The target is a LAGLIDADG homing endonuclease from Floccifex, or possibly a single domain of one. Enzymes of this family cut DNA at long recognition sequences.

Target sequence: MEFAQTKEILNDLLFQYNGNGDTKPGILKVTEAMGGCFYLTYQNEKGKQNIKIDPSQFTCKGTLAKYILNLVF

The starting design was a 90-residue minibinder: MTEKERRPLREARRVIRRTRRLIRRIRRLIRRLERRGRDVSRERRAFEFYTRAFEEDATKGDLTDEYVVVRLEFLYYMLVRILRRLEALQ

The two are predicted to dock like this:
């Protein structure tokens, strides 16, 4: 996926699914990383997690969103 | 319409029906807890936020798009968490 498209999708998911501590689990933060990647900070049943998202590993927005859904829930 | 479009549409319809039932159940539980004098204002605000987001996606989203279906699934699970918190307050 393109960097700009990936950024848009991650920020859309962050806006809609922010966990803010009151409705765990959820997505807490998205930051840009070196090499055209992102860090995704999220919270699941196991606690707070941080992962690197590489846009080149995803072919479409549905696949990326499903991957993140399975991380968070 | 193709199978690539029919599959997400079938999934979306199932998620929407299930989520609307869940929304009704949560609304009833919030009203009951409020009548009992329990402070559920945080849960009510979260419930209203996710219900509004759900209805926006369900009525305006392209339901043949798997991304929209995944967003609906996210909202369903957020609402399930609210239900579990409310059940713990009973």
């Amino acid at each position: 996926m393109e960097f700009a498209q990936t950024k848009e999708i991650l920020n859309d998911l962050l806006f809609q699914y922010n966990g803010n501590g009151d409705t765990k689990p959820g997505i807490l933060k998205v930051t840009e990383a070196m090499g055209g990647c992102f860090y995704l900070t999220y919270q699941n049943e196991k606690g707070k997690q941080n992962i690197k998202i590489d846009p080149s590993q995803f072919t479409c927005k549905g696949t990326l969103a499903k991957y993140i859904l399975n991380l968070v829930f | 319409m193709t199978e690539k479009e029919r599959r997400p549409l079938r999934e979306a319809r199932r998620v929407i029906r299930r989520t609307r039932r869940l929304i009704r159940r949560i609304r009833r539980l919030i009203r009951r807890l409020e009548r009992r004098g329990r402070d559920v204002s945080r849960e009510r605000r979260a419930f209203e936020f996710y219900t509004r987001a759900f209805e926006e996606d369900a009525t305006k989203g392209d339901l043949t798009d798997e991304y929209v279906v995944v967003r609906l699934e996210f909202l369903y699970y957020m609402l399930v968490r609210i239900l579990r918190r409310l059940e713990a307050l009973q």

The site spans two helical stretches of the target, one including I9, D12, L13 and Q16, the other K61, A65, K66 and L69. Nearby loops add Y17 and F73, giving a mix of hydrophobic and charged surface. The binder initially met it mainly through its third helix.

All structures and binding effects here were computed, not measured. Each candidate was compared with the parent sequence, the best design up to that point, and its changes were kept only if it did better.

## Candidate 1: D65→S

For the D65→S variant, predicted affinity held steady. D65, in a binder loop, had formed a salt bridge with target K61, while the uncharged serine found no lasting partner. The binder shifted, bringing its F49 against target Y17 and its A53 against target Q16, but loosening the packing of its V70. Those gains may have offset the losses.

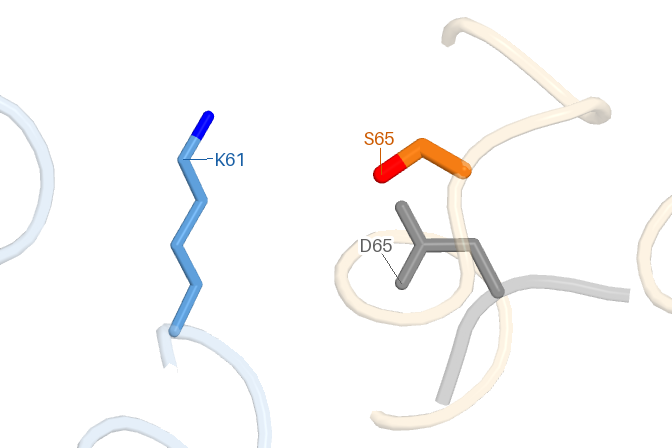
D65→S near target K61, with the old side chain gray, the new one orange and target residues blue. Each close-up shows one of several predicted models, with close polar atoms joined by dashes; the text counts only contacts that most of the models share.

## Candidate 2: D57→S

Next came D57→S, which badly hurt predicted binding. D57, in the binder's second helix, had no steady contact with the target, yet the serine version could not be docked reliably. The contacts did not explain this loss.

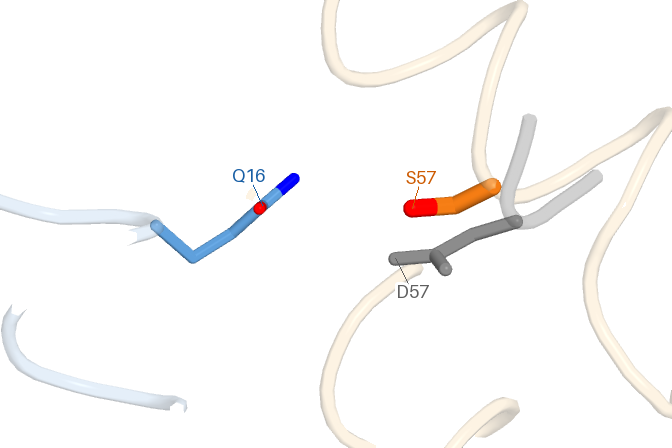
D57→S beside target Q16.

## Candidate 3: V70→Q

V70→Q was expected to weaken binding. This third-helix valine had rested against target A65, K66 and L69, and with glutamine the binder's placement became uncertain. A longer, polar side chain probably suited this patch of methyl and methylene groups poorly.

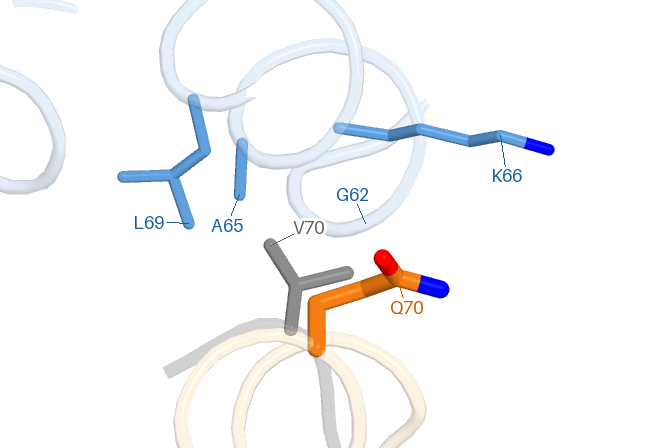
V70→Q among target G62, A65, K66 and L69.

## Candidate 4: D65→W and V70→W

The way I read the prediction, D65→W with V70→W was a large loss for binding. The pair replaced both the salt bridge to target K61 and the compact valine against target A65, K66 and L69, and no dependable complex emerged. Tryptophan may have been too bulky, though either position could have been responsible.

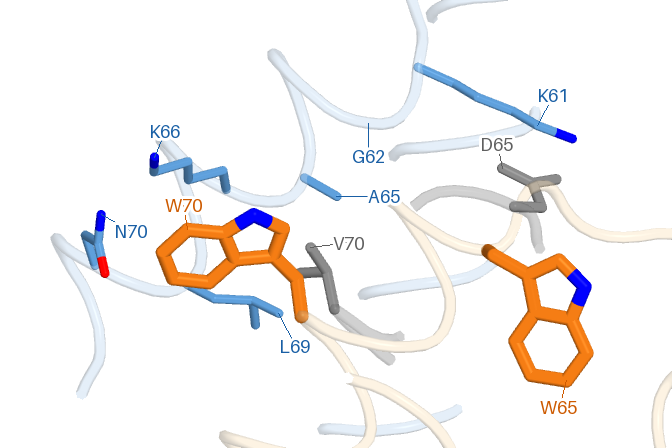
D65→W and V70→W with target K61, A65, K66 and L69.

## Candidate 5: R71→N and M78→T

The computed call for R71→N with M78→T was a large loss. In the binder's third helix, R71 had formed a salt bridge with target D12, lain against target Y17 and hydrogen-bonded to its backbone. M78 had covered target F73. The variant had no convincing bound arrangement, perhaps because the shorter, polar replacements left aromatic surface uncovered. Their separate effects were unknown.

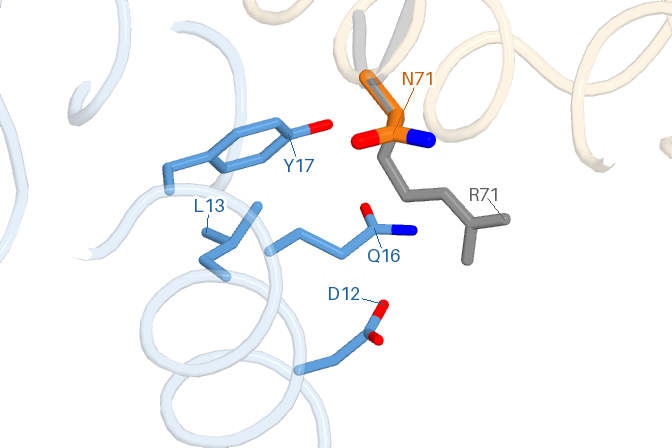
R71→N near target D12, L13, Q16 and Y17, with the variant overlaid on the earlier design's position.

## Candidate 6: E66→D

For the E66→D variant, predicted affinity improved. The glutamate, at the start of the binder's third helix, had no regular target partner, and aspartate only grazed target G62. That hardly explained the gain, although the same charge on a shorter side chain may have fitted better so close to the target's backbone. This became the parent sequence.

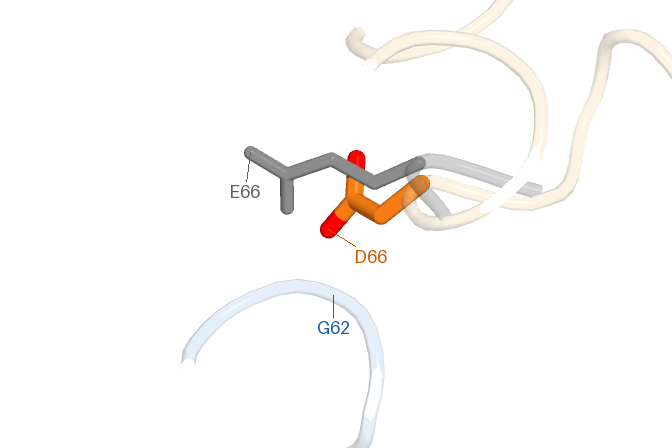
E66→D beside target G62.

## Candidate 7: E56→Y

Then came E56→Y, which left predicted binding about the same. The second-helix glutamate had made no steady contact, whereas tyrosine lay against target F15 and Q16. The binder moved, bringing its F49 and Y50 onto target F73. Meanwhile its V70 left target A65 and L69, and its R71 lost the hydrogen bond to target Y17. The new packing seemed to trade against the old, and the change was not kept.

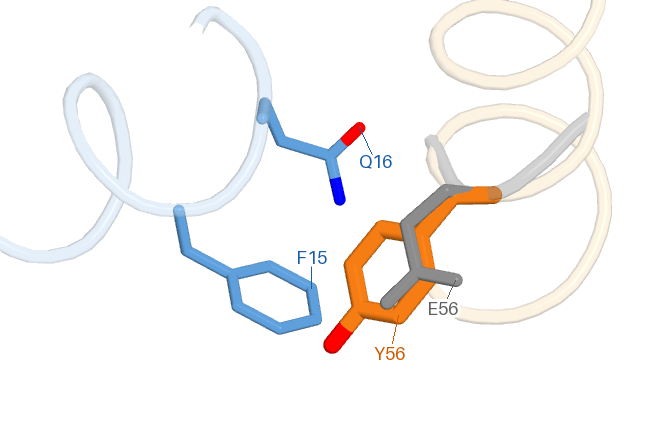
E56→Y with target F15 and Q16, the old binder superimposed on the new arrangement.

## Candidate 8: L75→F

L75→F was expected to weaken binding severely. The third-helix leucine had sat against target Y17, and with phenylalanine the model could not settle on a complex. Both residues are hydrophobic, so shape was the likelier problem: a broad, rigid ring may not have fitted where leucine did.

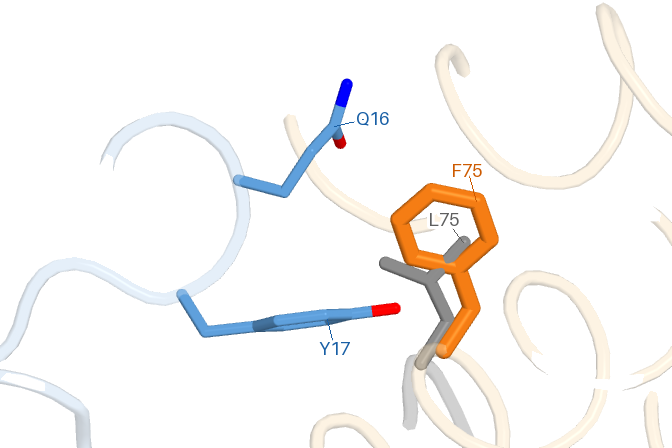
L75→F near target Q16 and Y17.

## Candidate 9: R71→K

As I read it, R71→K was a non-event for predicted binding. Lysine preserved both the salt bridge to target D12 and the hydrogen bond to the backbone of target Y17. One long, positive side chain apparently stood in for the other, and the parent sequence kept arginine.

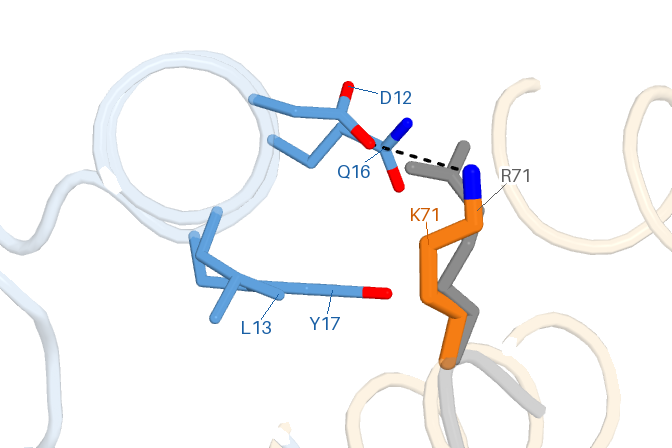
R71→K among target D12, L13, Q16 and Y17.

## Candidate 10: R42→F

The modelled verdict on R42→F was a large loss. In the parent sequence, this second-helix arginine lay against D22 in a target loop. Phenylalanine left the binder without a reliable placement, plausibly because a nonpolar ring was a poor neighbor for an acidic residue that arginine's charge had complemented.

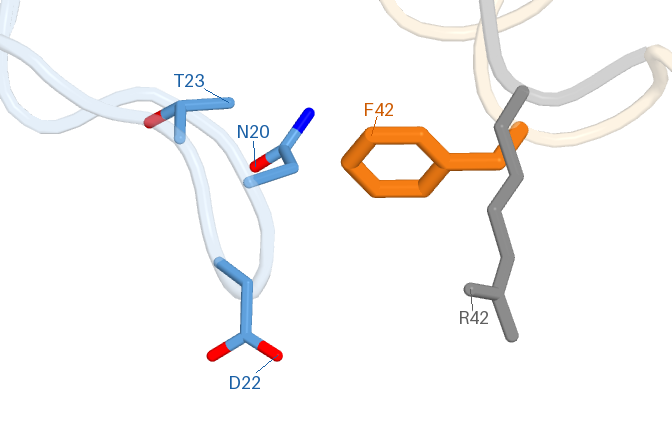
R42→F near target N20, D22 and T23.

## Candidate 11: D66→Y

For the D66→Y variant, predicted affinity fell steeply. The binder's aspartate had just brushed target G62, and tyrosine gave no trustworthy complex. Since aspartate had also outperformed glutamate, this position may have had little room for longer side chains, though losing the charge could have mattered too.

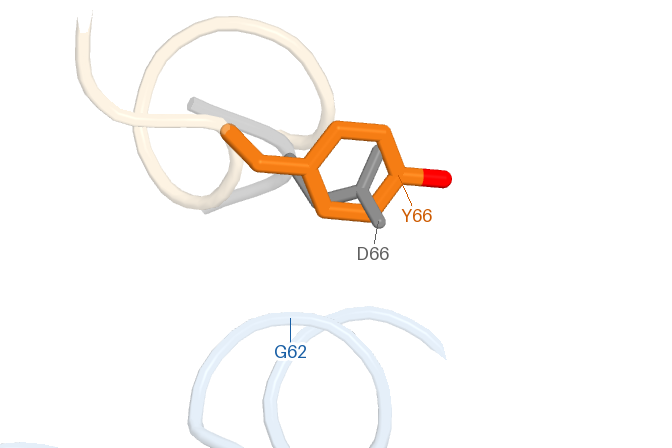
D66→Y beside target G62.

## Candidate 12: A46→M and D65→G

Consider A46→M with D65→G, which hurt predicted binding. In the parent sequence, second-helix A46 only skimmed target T23, and loop residue D65 only skimmed target K61. Neither replacement held a contact. Elsewhere, binder V70 left target L69, binder E73 lost its salt bridge to target K66, and binder R71 swapped its hydrogen bond from target Y17 to Q16. The cost may have been indirect, and could not be assigned to either change.

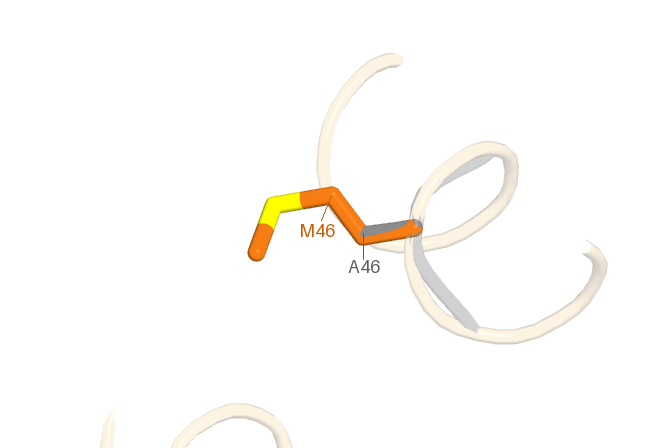
A46→M with the old binder superimposed on the new arrangement and no target residue near enough to draw.

## Candidate 13: F74→L

F74→L was expected to weaken binding sharply. From the third helix, F74 had reached into a hydrophobic cluster of target L13, Y17, I27, I68, L69 and F73. With leucine, no credible docking was found. The smaller side chain probably could not bridge that surface as the aromatic ring had.

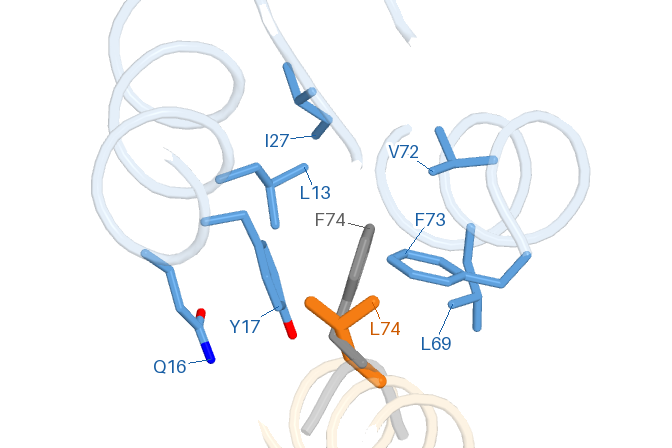
F74→L among target L13, Y17, I27, L69 and F73.

## Candidate 14: F74→N and Y77→D

To my eye, the prediction made F74→N with Y77→D a loss for binding. Asparagine hydrogen-bonded to target Y17 and touched target L69, but gave up the rest of the cluster. One helical turn along, aspartate lost tyrosine's packing against target L69 and F73. The binder shifted, and its E73 separated from target K66. Polar groups likely made poor substitutes for rings here, though the contacts did not clearly explain why this pair cost less than F74→L.

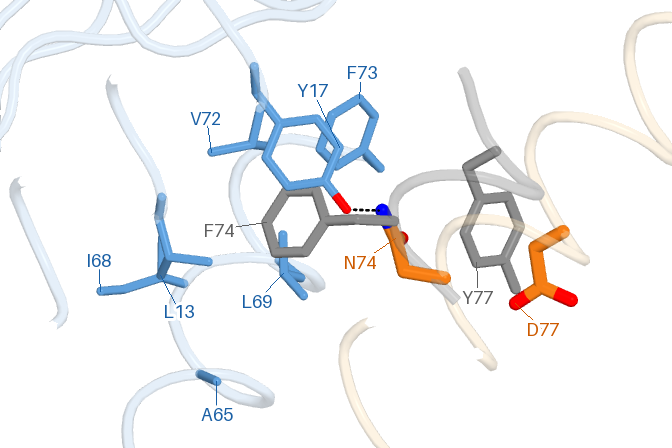
F74→N and Y77→D with target L13, Y17, I68, L69 and F73.

## Candidate 15: D66→P and E73→A

The computed call for D66→P with E73→A was a heavy loss. Binder D66 had lightly touched target G62, while binder E73 had paired with target K66 and rested on target L69. The variant's bound position was unresolved. Both third-helix changes removed negative charge near target lysines, and proline also constrains the backbone, so several causes were possible.

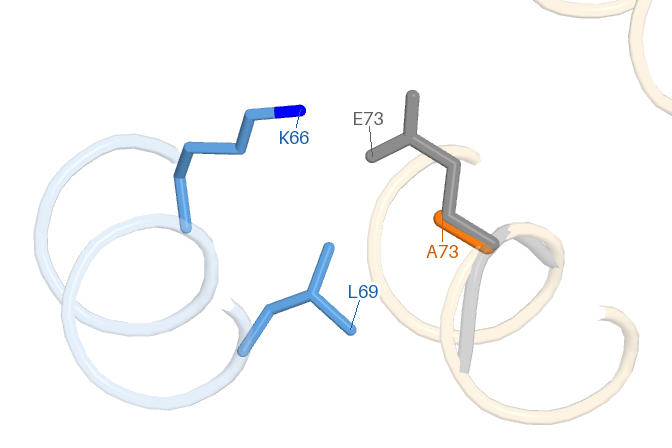
E73→A near target K66 and L69, with the variant overlaid on the earlier design's position.

## Candidate 16: V70→I

For the V70→I variant, predicted affinity declined. Isoleucine still touched target K66, but met target G62 in place of A65 and L69. Binder E73 also lost its hold on target K66 and L69. Together with the glutamine result, this suggested a tight spot where even one extra carbon could disturb the fit.

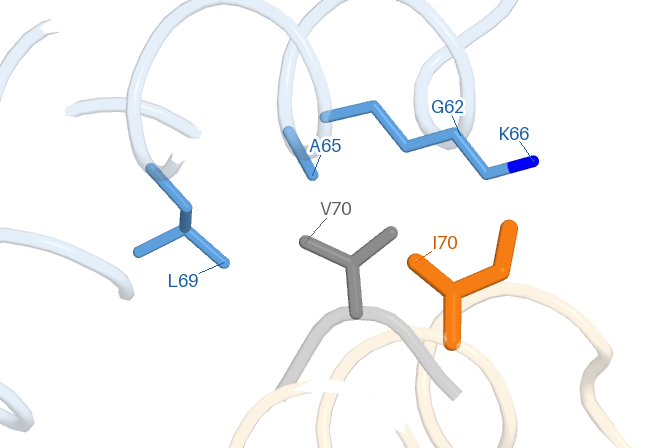
V70→I among target G62, A65, K66 and L69.

## Candidate 17: R71→L

Now take R71→L, which helped predicted binding. Leucine gave up the salt bridge to target D12 and the backbone hydrogen bond to target Y17, and rested against that tyrosine instead. The binder repositioned: its F49 reached target Y17, its D57 met target Q16, and its D66 hydrogen-bonded to the backbone of target G62. Its V70 and E73 left target L69, and its E73 also lost target K66.

Nonpolar packing around the tyrosine, along with the new position, apparently outweighed the lost charge pairs. This became the parent sequence.

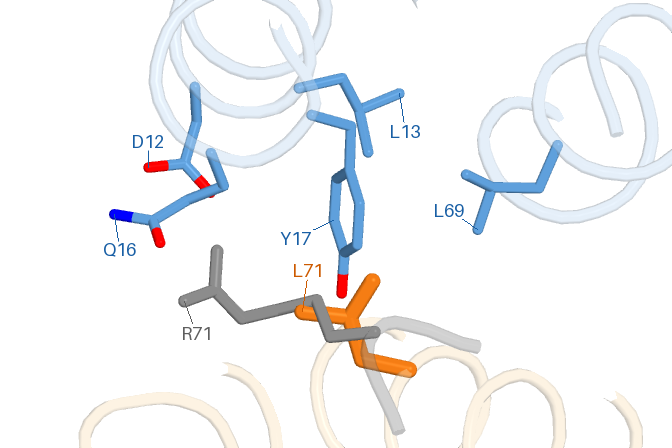
R71→L among target D12, L13, Q16, Y17 and L69.

## Candidate 18: L71→H and M78→W

L71→H with M78→W was expected to weaken binding greatly. The binder's leucine had covered target Y17 and its methionine target F73, and the variant could not be placed with any certainty. Histidine added polarity and tryptophan added rigid bulk, either of which might have spoiled the packing.

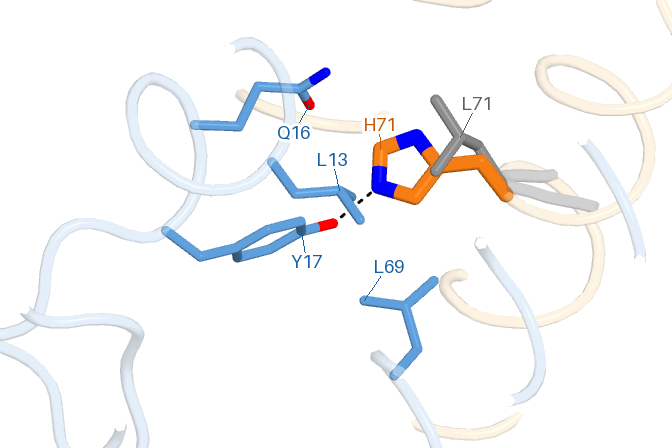
L71→H near target L13, Q16, Y17 and L69.

## Candidate 19: E56→Y and L86→A

The way I see it, E56→Y with L86→A was a large predicted gain. Tyrosine again lay against target F15 and Q16, where glutamate had no steady partner, and binder F49 and Y50 joined target F73. Binder D66 lost its hydrogen bond to target G62. Position 86, late in the third helix, made no lasting contact before or after.

E56→Y alone had been neutral in an earlier parent sequence. It may have worked better alongside L71, or L86→A may have helped indirectly, but no candidate separated those possibilities. Both changes were kept.

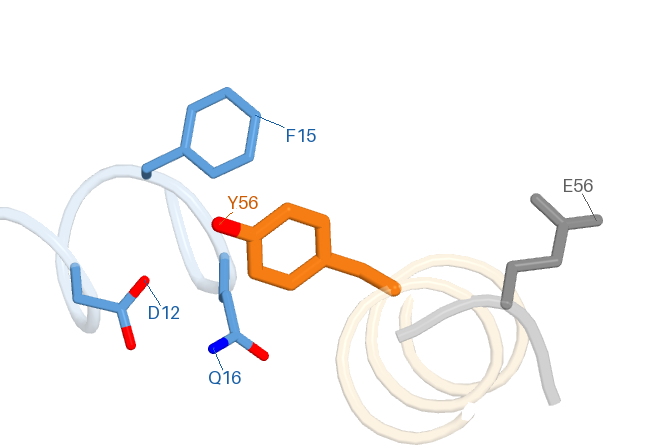
E56→Y with target D12, F15 and Q16.

## What the predictions favor

The best design was candidate 19, carrying E56→Y, E66→D, R71→L and L86→A. Its predicted binding was far better than the starting design's, and its interface was modelled with confidence.

Final sequence: MTEKERRPLREARRVIRRTRRLIRRIRRLIRRLERRGRDVSRERRAFEFYTRAFEYDATKGDLTDDYVVVLLEFLYYMLVRILRRAEALQ

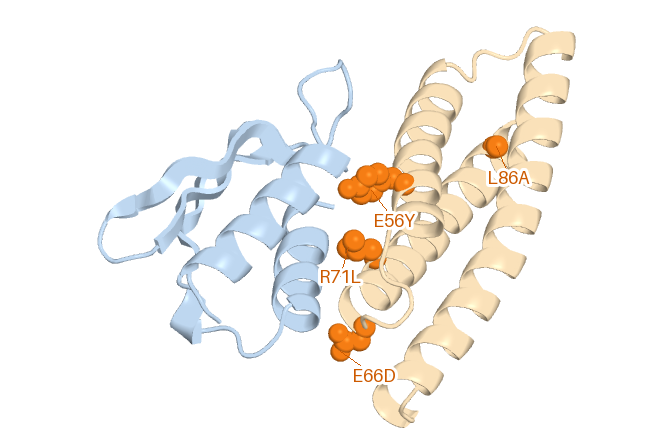
The final complex, with the target pale blue, the binder pale orange and side chains that differ from the start as orange spheres.

The predictions favored hydrophobic coverage of target Y17, L69 and F73. Binder F74 spanned that group, supported by L75 on Y17 and M78 on F73. The second helix added the rings of F49 and Y50, with Y56 extending to target F15 and Q16. Leucine was preferred to a positive charge at binder position 71, although it held no steady contact in the final model.

Around that center, the favored binder had compact residues at 66 and 70, aspartate and valine respectively. Its Y67 rested on target I9, K61 and A65 and hydrogen-bonded to target D12. Its D57 hydrogen-bonded to target Q16, and its D65 formed a salt bridge with target K61, a pairing that had proved replaceable early on.

The predictions argued against enlarging binder positions 66, 70 or 75, removing the ring at 74, putting serine at 57, or replacing R42 with phenylalanine. Overall, they favored closely fitted nonpolar side chains over the target's aromatic patch, with polar partners around its rim.